# Tuning a nanobody against a muconolactone isomerase domain-containing protein

The target is a bacterial muconolactone isomerase domain-containing protein.

Target sequence: MLFYLQMRWNFEGRLSQDQLWDLEAKETEHAQETIDNGIVKGIWKVAGQRRVICVCDLPSAEELDRALMGRLPMHEYLEFEAIWPLRDYQGFAEDVKKHYRFEDENA

Starting nanobody, numbered sequentially along the chain: EVQLVESGGGLVQPGRSLTLSCAASGFTISGYIMGWYRQAPGKQRELVAAIFFSTTNYADSVKGRFTISRDNAKNSIYLQMNSLRPEDTALYYCAAQGLFSLFAYWGQGTQVTVSS

Computed backbone of the complex, before any changes:
Amino acid sequence: MLFYLQMRWNFEGRLSQDQLWDLEAKETEHAQETIDNGIVKGIWKVAGQRRVICVCDLPSAEELDRALMGRLPMHEYLEFEAIWPLRDYQGFAEDVKKHYRFEDENA
Amino acid sequence: EVQLVESGGGLVQPGRSLTLSCAASGFTISGYIMGWYRQAPGKQRELVAAIFFSTTNYADSVKGRFTISRDNAKNSIYLQMNSLRPEDTALYYCAAQGLFSLFAYWGQGTQVTVSS
């Protein structure tokens, strides 16, 4: 299932902004541009803000919790501001046509 | 230091099987999207398979023949390649990508050659 994830760096009072950028640069020092892995559907740096958003495919809330509470790069500086499960828009549109009224097999 | 070391490549006949291994050091793979990629001569590097927790994704050309797996205790991922074809001939790379990163750590690659 898809999740919208929004995080920001929480570093105030702990690091200078230059120190934060040094840590981020170090994390990418030996890295190259990625190739689409089909699990991360998109990632964007929010322009002018210390925020990143990501859309990713995860099988459950349990595995999401394990991923986000586990050991992520720079995890001690990450603050998750939104964790939103996403639904297929076409399915939503079909339910709207029904006014969200579904057959009740057991009335 | 972060390292990814692939192994298990070689020369094999069509229809045979190989298992590739990728051992990670300097970080713990459990929080990373791990993947196998390949590059044939004169072609661009392409995704073969990726794994993140229990979620997997495969290239259409390998579905049903290749299986990616993860062993967190050994800090390693594997690629079981069955029913190998000459078009599977490539340099196979292991990669690790953080959830909030456009960048990945890459291994050096292991050569797989499928030929009569």
């Amino acid at each position: 299932m898809l999740f919208y994830l929004q995080m920001r760096w929480n570093f105030e009072g702990r690091l200078s902004q230059d120190q934060l950028w040094d840590l981020e640069a170090k994390e990418t020092e030996h890295a190259q541009e990625t190739i689409d892995n089909g699990i991360v559907k998109g990632i964007w740096k929010v322009a002018g803000q210390r925020r990143v958003i990501c859309v990713c495919d995860l099988p459950s809330a349990e595995e999401l919790d394990r991923a986000l509470m586990g050991r992520l790069p720079m995890h001690e500086y990450l603050e998750f501001e939104a964790i939103w499960p996403l639904r297929d828009y076409q399915g939503f549109a079909e339910d709207v046509k029904k006014h969200y009224r579904f057959e009740d097999e057991n009335a | 230091e972060v390292q990814l070391v692939e192994s298990g490549g070689g020369l094999v006949q069509p229809g045979r099987s190989l298992t590739l291994s990728c051992a990670a050091s300097g970080f713990t793979i459990s929080g990373y999207i791990m993947g196998w990629y390949r590059q044939a001569p004169g072609k661009q590097r392409e995704l073969v398979a990726a794994i993140f927790f229990s979620t997997t994704n495969y290239a259409d050309s390998v579905k049903g023949r290749f299986t990616i797996s993860r062993d967190n205790a050994k800090n390693s991922i594997y690629l079981q390649m069955n029913s190998l074809r000459p078009e599977d001939t490539a340099l196979y790379y292991c990669a690790a990508q953080g959830l909030f990163s456009l960048f990945a750590y890459w291994g050096q690659g292991t050569q797989v050659t499928v030929s009569s």

Every structure and binding effect described here is predicted by computer, not measured in a laboratory.

## Across the three CDR loops

What does I33S/F53M/L99V, with one change in each of the binder's CDRs, do to the starting design?

Result: Predicted binding is reduced, and the starting design remains the running best. Originally, binder Ile33 rests on target Asn37 and Val40, Phe53 on target Glu63, Arg66 and Ala67, and Leu99 on target Leu5, Cys54 and Cys56. Smaller side chains may give up some of that packing, but the mutant cannot be placed reliably and no single change can be blamed.

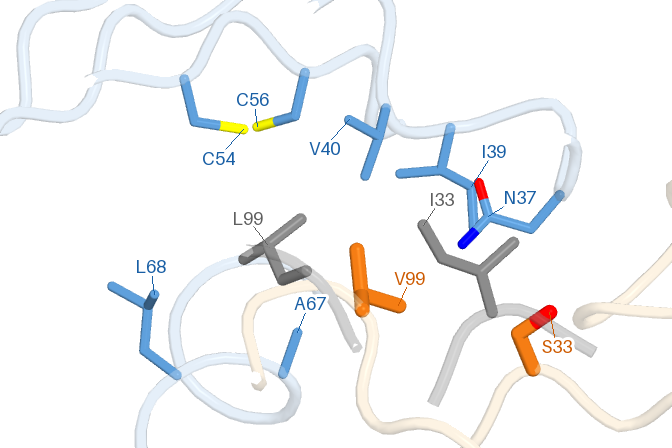
L99V and I33S, with old side chains in gray and new ones in orange, beside target residues in blue, including Asn37, Val40, Cys54 and Cys56. In every panel, a dashed line is a polar contact in that particular model; only those that persist from model to model count as bonds in the text.

How does S30R in CDR1 fare?

Result: The change is predicted to be tolerated, without gain, and is not kept. Neither serine nor arginine keeps a steady contact with the target, which probably explains the indifference. Elsewhere, binder Gln97 stops packing against target Thr34.

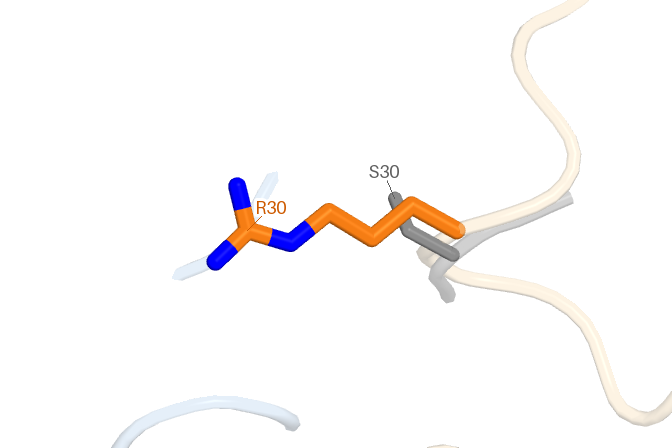
S30R, with no target residue near enough to be drawn.

What happens with G98E in CDR3?

Result: Predicted binding is essentially unchanged, so Gly98 stays. The glycine only grazes target Pro73, whereas glutamate packs against it but brings a negative charge near target Glu27. Packing and repulsion may cancel out. Binder Phe100 also loses touch with target Val52.

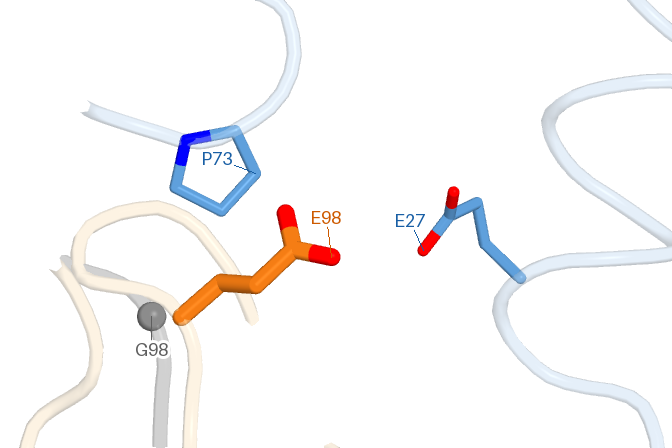
G98E beside target Glu27 and Pro73.

What is the effect of Y32V in CDR1?

Result: The predicted effect is neutral, and the running best keeps Tyr32. Valine gives up the ring's contact with target Pro73, and binder Phe100 trades target Val52 for Leu68. New contacts may compensate, as binder Thr55 reaches target Pro59 and binder Tyr105 reaches target His30.

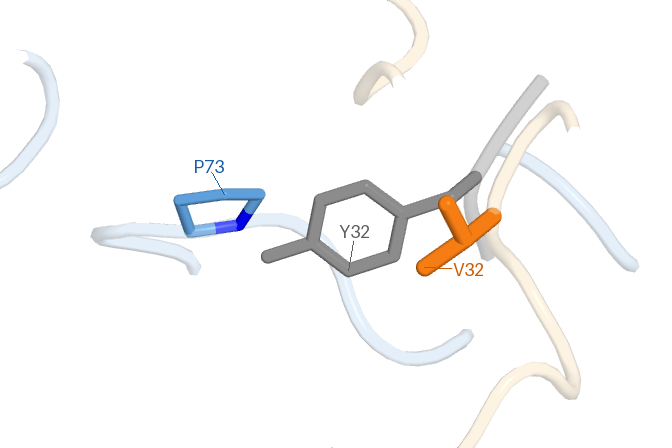
Y32V next to target Pro73.

How does the design respond to L102Y in CDR3?

Result: Predicted binding is improved, and this mutant becomes the running best. Both residues lie against target Ile43 and hydrogen-bond through their backbone to target Thr34, although tyrosine lacks leucine's additional backbone-to-backbone bond there. Tyrosine offers a broader surface and a polar tip, but the contacts do not explain the gain.

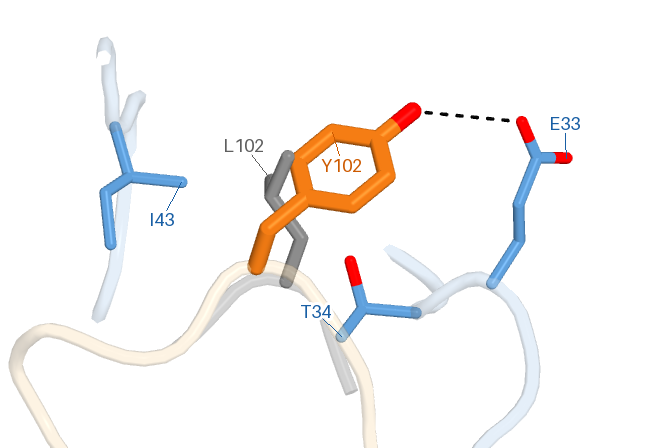
L102Y with target Glu33, Thr34 and Ile43.

## CDR2 and CDR3 along the target's loop and strands

With Tyr102 in place, what does A50F in CDR2 do?

Result: The change is predicted to be damaging and is dropped. Binder Ala50 sits just within reach of Asn37 and Ile39 in a long target loop. A phenyl ring may be too large for that gap, though the mutant yields no dependable structure of the complex to confirm it.

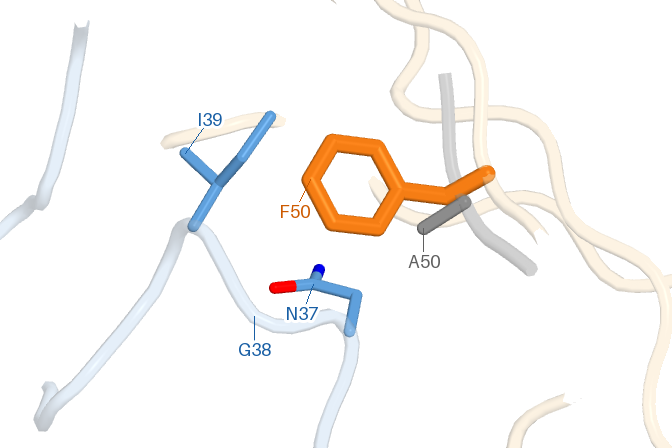
A50F facing target Asn37, Gly38 and Ile39.

What comes of T55S/Y102L/F103H, spanning CDR2 and CDR3?

Result: The predicted effect is negative, so none of the three is kept. In the running best, binder Thr55 leans on target Ile39, Tyr102 engages target Thr34 and Ile43, and Phe103 covers target Thr28, Ala31 and Gln32. All three replacements make only glancing contacts, and the binder's framework Arg45 leaves target Ile35. The interface appears to loosen broadly, with no one change isolated as the cause.

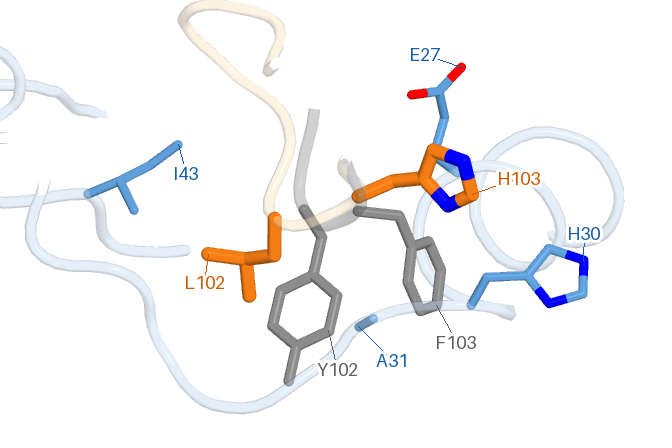
F103H and Y102L, with the old binder overlaid on the new pose, near target Glu27, His30, Ala31 and Ile43.

How does L99W in CDR3 turn out?

Result: Predicted binding is reduced, and Leu99 stays. Leucine touches target Cys56, while tryptophan also reaches target Leu5, Leu68 and Leu72, and binder Phe100 picks up target Leu78. These extra contacts do not account for the loss. The bulky indole may fit this hydrophobic patch only with strain.

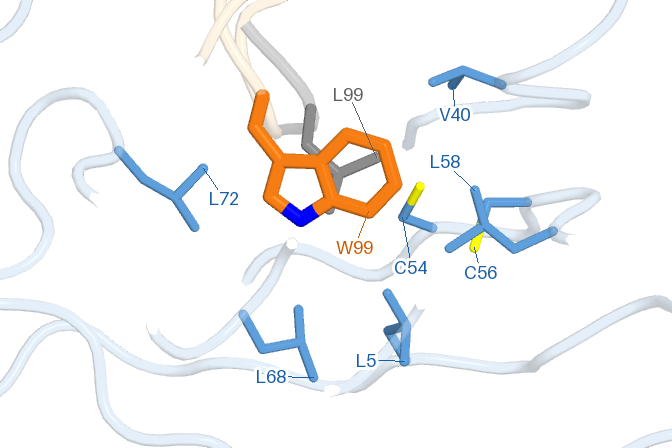
L99W among target residues including Leu5, Cys56, Leu68 and Leu72.

What about Y102L/F103Y/A104P, three neighbors in CDR3?

Result: The combination is predicted to be damaging and is set aside. Binder Leu102 only brushes the target, while Tyr103 keeps the old ring's contacts and adds target Glu33. Binder Pro104 meets target Ile35 but loses alanine's backbone hydrogen bond with target Gln32. Proline has no amide hydrogen to donate, making it a plausible but unproven cause. Elsewhere, binder Ser101 gains a hydrogen bond to target Glu27, and binder Arg45 loses target Ile35.

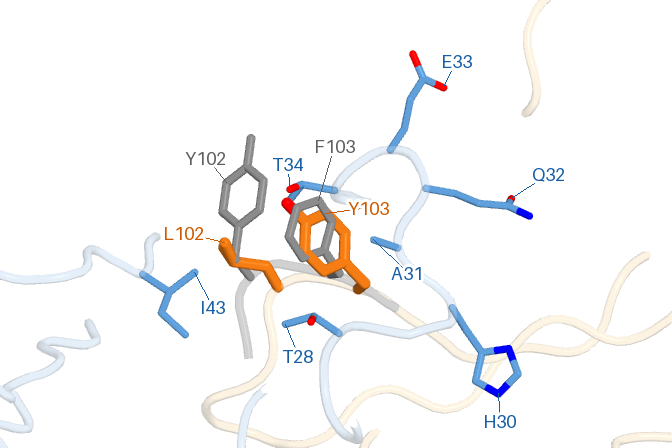
F103Y and Y102L near target Thr28, Ala31, Gln32, Glu33, Thr34 and Ile43.

## Around target Asn37 and Ile39

What does I33H in CDR1 do?

Result: The predicted effect is strongly negative, and Ile33 is retained. The isoleucine nestles against target Asn37, Ile39 and Val40, whereas the histidine mutant finds no convincing placement. A flat, polar ring is probably a poor substitute for a branched hydrocarbon beside two aliphatic target residues.

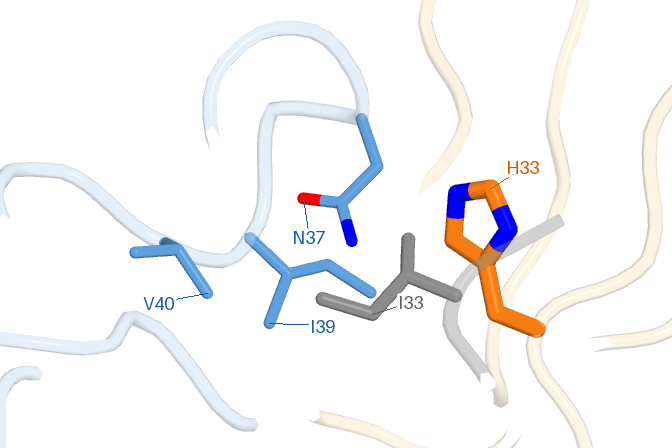
I33H beside target Asn37, Ile39 and Val40.

How does Q97H, near the start of CDR3, fare?

Result: Predicted binding is reduced, leaving the running best as it is. Binder Gln97 packs against target Thr34 and hydrogen-bonds to target Asn37, while histidine hardly reaches the latter. Histidine can form hydrogen bonds too, but its rigid ring apparently cannot reproduce the geometry of glutamine's flexible amide.

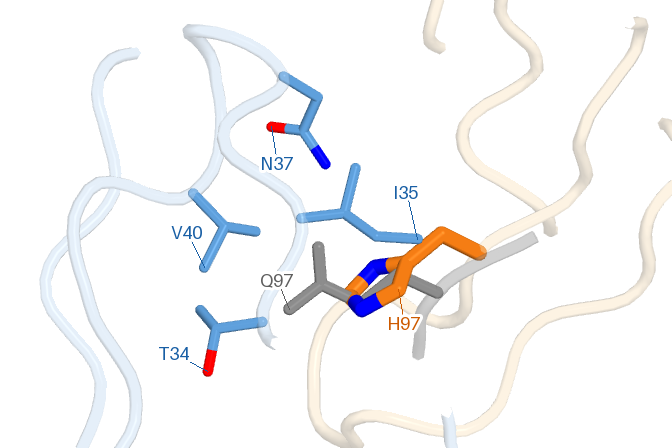
Q97H with target Thr34, Ile35, Asn37 and Val40.

What happens with G31K/A50M/S101E, which touches all three CDRs?

Result: Together the changes have a negative predicted effect and are discarded. Binder Lys31, like the glycine, only skims the target near Leu72. Binder Met50 and Glu101 replace faint contacts with packing on target Ile39 and Pro73, respectively, and binder Phe100 adds target Leu68. However, binder Asn57 loses its hydrogen bond to the backbone of target Asn37. Crowding by methionine could be responsible, but this mutant cannot separate the three effects.

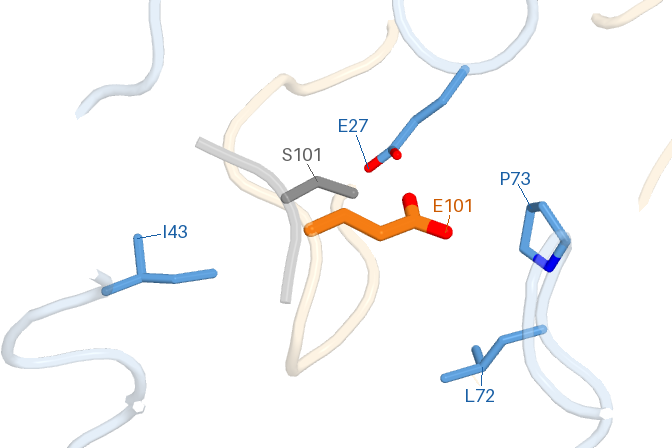
S101E amid target Glu27, Ile43, Leu72 and Pro73.

What is the effect of Q97L in CDR3?

Result: The change is predicted to be severely damaging, so Gln97 stays. No trustworthy bound arrangement emerges, and leucine's side chain cannot make glutamine's hydrogen bond to target Asn37. Taken with Q97H, this suggests that the position needs a precisely placed polar group.

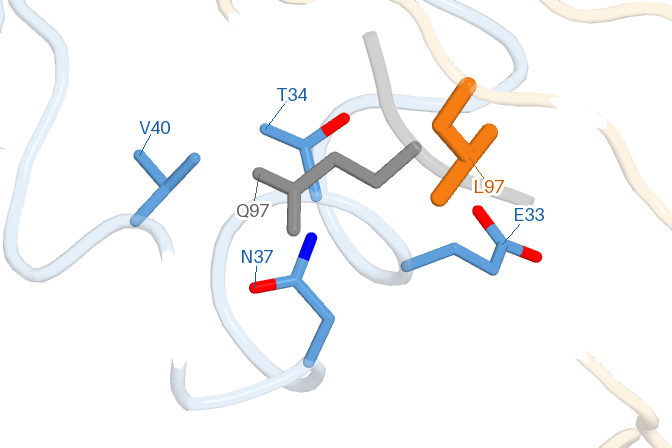
Q97L near target Glu33, Thr34, Asn37 and Val40.

How does the design respond to T55W in CDR2?

Result: Predicted binding is reduced, and the change is not adopted. Tryptophan keeps threonine's contact with target Ile39 and adds target Pro59, while binder Phe100 gains target Leu68 and Leu72. The contacts leave the loss unexplained, although a large ring may be awkward in this short binder loop.

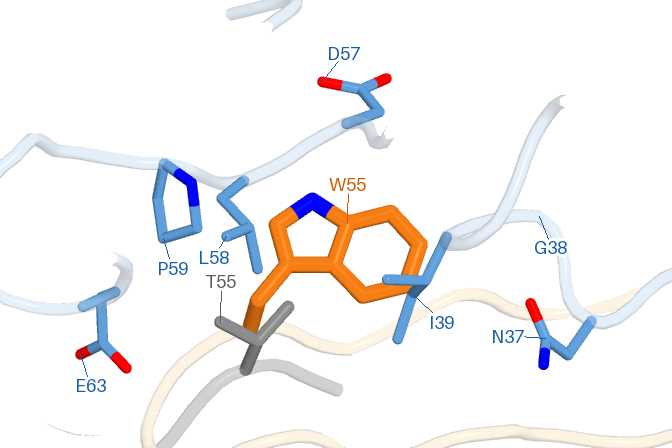
T55W beside target residues including Ile39, Asp57, Leu58 and Pro59.

## The target stretch from Asp57 to Leu72

What does G31Y in CDR1 do?

Result: The change is predicted to be advantageous and joins Tyr102 in the running best. Where glycine only grazes target Leu72, tyrosine lies across target Gly70, Arg71 and Leu72. Binder Tyr102 also gains target Glu33, and binder Tyr105 gains target His30 and Ala31. The broad ring probably covers this target loop in a way that glycine and the earlier lysine do not.

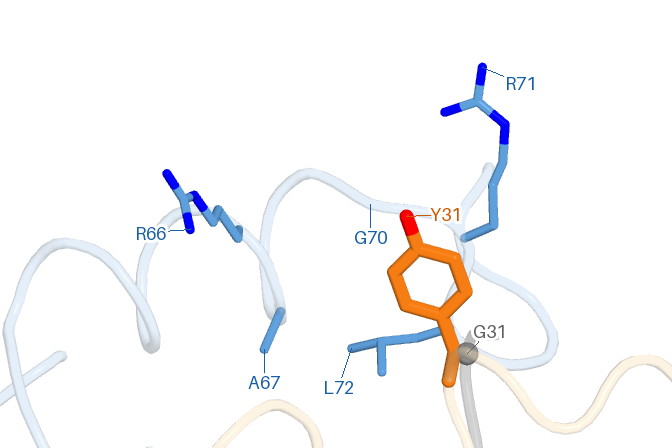
G31Y with target Arg66, Ala67, Gly70, Arg71 and Leu72.

How does S54A in CDR2 turn out?

Result: The predicted effect is negative, and the mutant is set aside. Binder Ser54 hydrogen-bonds to Glu63 on a target helix, whereas alanine can do so only through its backbone. Binder Tyr102 also loses target Glu33. A hydroxyl suits a carboxylate, so leaving a bare methyl group beside that charge may be the cost.

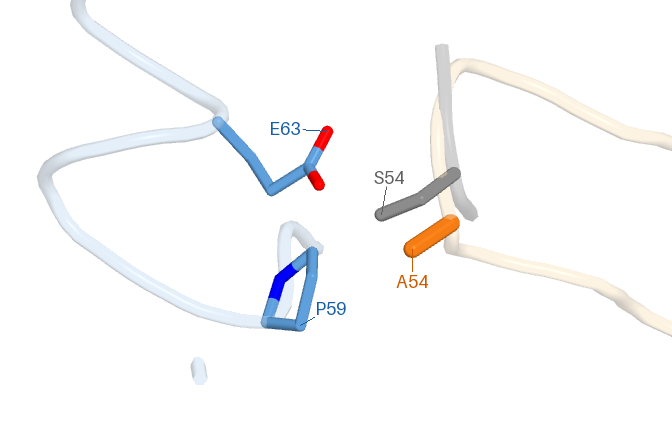
S54A next to target Pro59 and Glu63.

What comes of S54G/T55S/F103G, in CDR2 and CDR3?

Result: Predicted binding is improved, and all three changes enter the running best. Binder Ser55 keeps threonine's packing on target Ile39 and adds a hydrogen bond to the backbone of target Asp57. Meanwhile, binder Gly54 gives up the bond to target Glu63, and Gly103 loses the ring's packing on target Thr28, Ala31, Gln32 and Glu33. Binder Ile33 also loses target Ile39 and Val40, and binder Gln97 loses target Thr34.

With so much lost, contacts alone do not explain the gain. Glycine allows backbone shapes that alanine disfavors, which may let the loops settle differently. Ser55 makes no such hydrogen bond in T55S/Y102L/F103H, so the credit belongs to the combination.

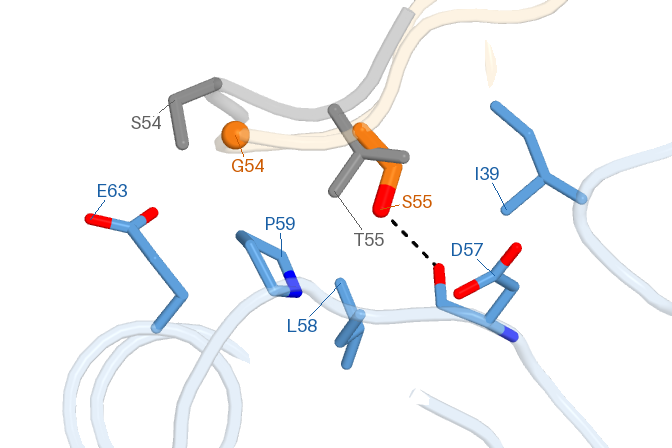
T55S and S54G near target Ile39, Asp57, Leu58, Pro59 and Glu63.

What happens with F53L in CDR2?

Result: Predicted binding is sharply reduced, and Phe53 stays. Its ring spans Arg66 and Ala67 on the target helix, while leucine holds only Ala67. Binder Phe100 also loses target Val52. Aromatic faces pair well with arginine, so losing that partnership is a likely reason, even though leucine is also hydrophobic.

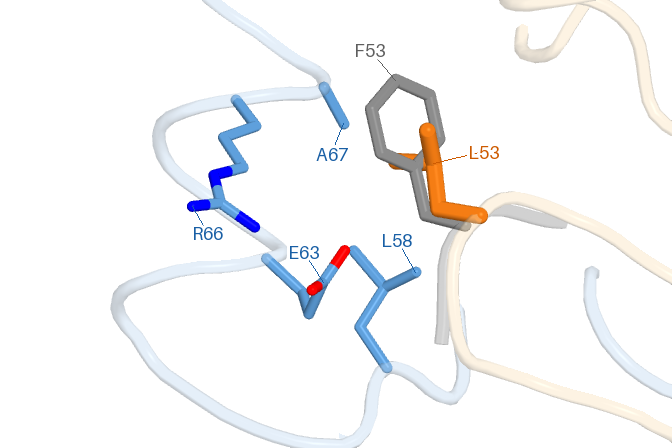
F53L facing target Leu58, Glu63, Arg66 and Ala67.

## The interface as a whole

The best design overall carries G31Y/S54G/T55S/L102Y/F103G. Its predicted binding is greatly improved over the start, and its interface is modelled with confidence.

Final sequence: EVQLVESGGGLVQPGRSLTLSCAASGFTISYYIMGWYRQAPGKQRELVAAIFFGSTNYADSVKGRFTISRDNAKNSIYLQMNSLRPEDTALYYCAAQGLFSYGAYWGQGTQVTVSS

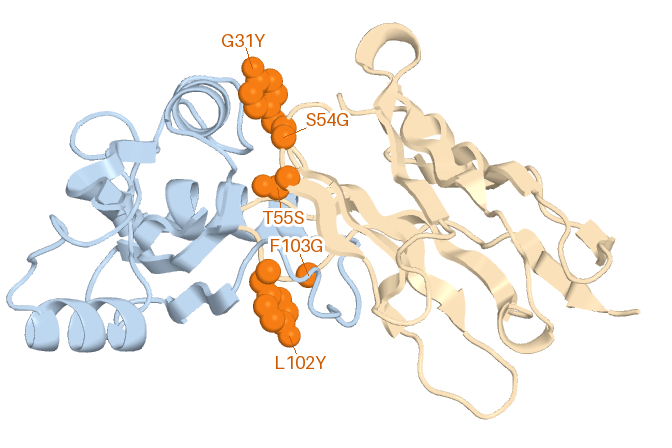
The whole final complex, with the target in pale blue, the binder in pale orange and the side chains that differ from the start as orange spheres.

The predictions favor a binder that fits closely around target Asn37. Binder Gln97 and Asn57 supply amides for hydrogen bonds, supported by a branched, nonpolar Ile33 and a small Ala50. Along the same target loop, binder Ala104 pairs backbones with target Gln32, while framework Tyr37, Arg45 and Trp106 surround target Ile35.

They also favor aromatic rings at binder position 53, against target Arg66 and Ala67, and at position 31, across target Gly70 to Leu72. Binder Leu99 and Phe100 provide hydrophobic packing, although no mutant tests Phe100. Tyrosine is preferred over leucine at binder position 102, despite having no steady contact in the final model. The small binder residues Gly54, Ser55 and Gly103 are supported only as a set.

On the binder, the predictions argue most strongly against histidine at 33 and leucine at 53 or 97. They also disfavor histidine at 97, alanine at 54, and bulky rings at 50, 55 or 99. On this target, touching more residues does not by itself improve predicted binding.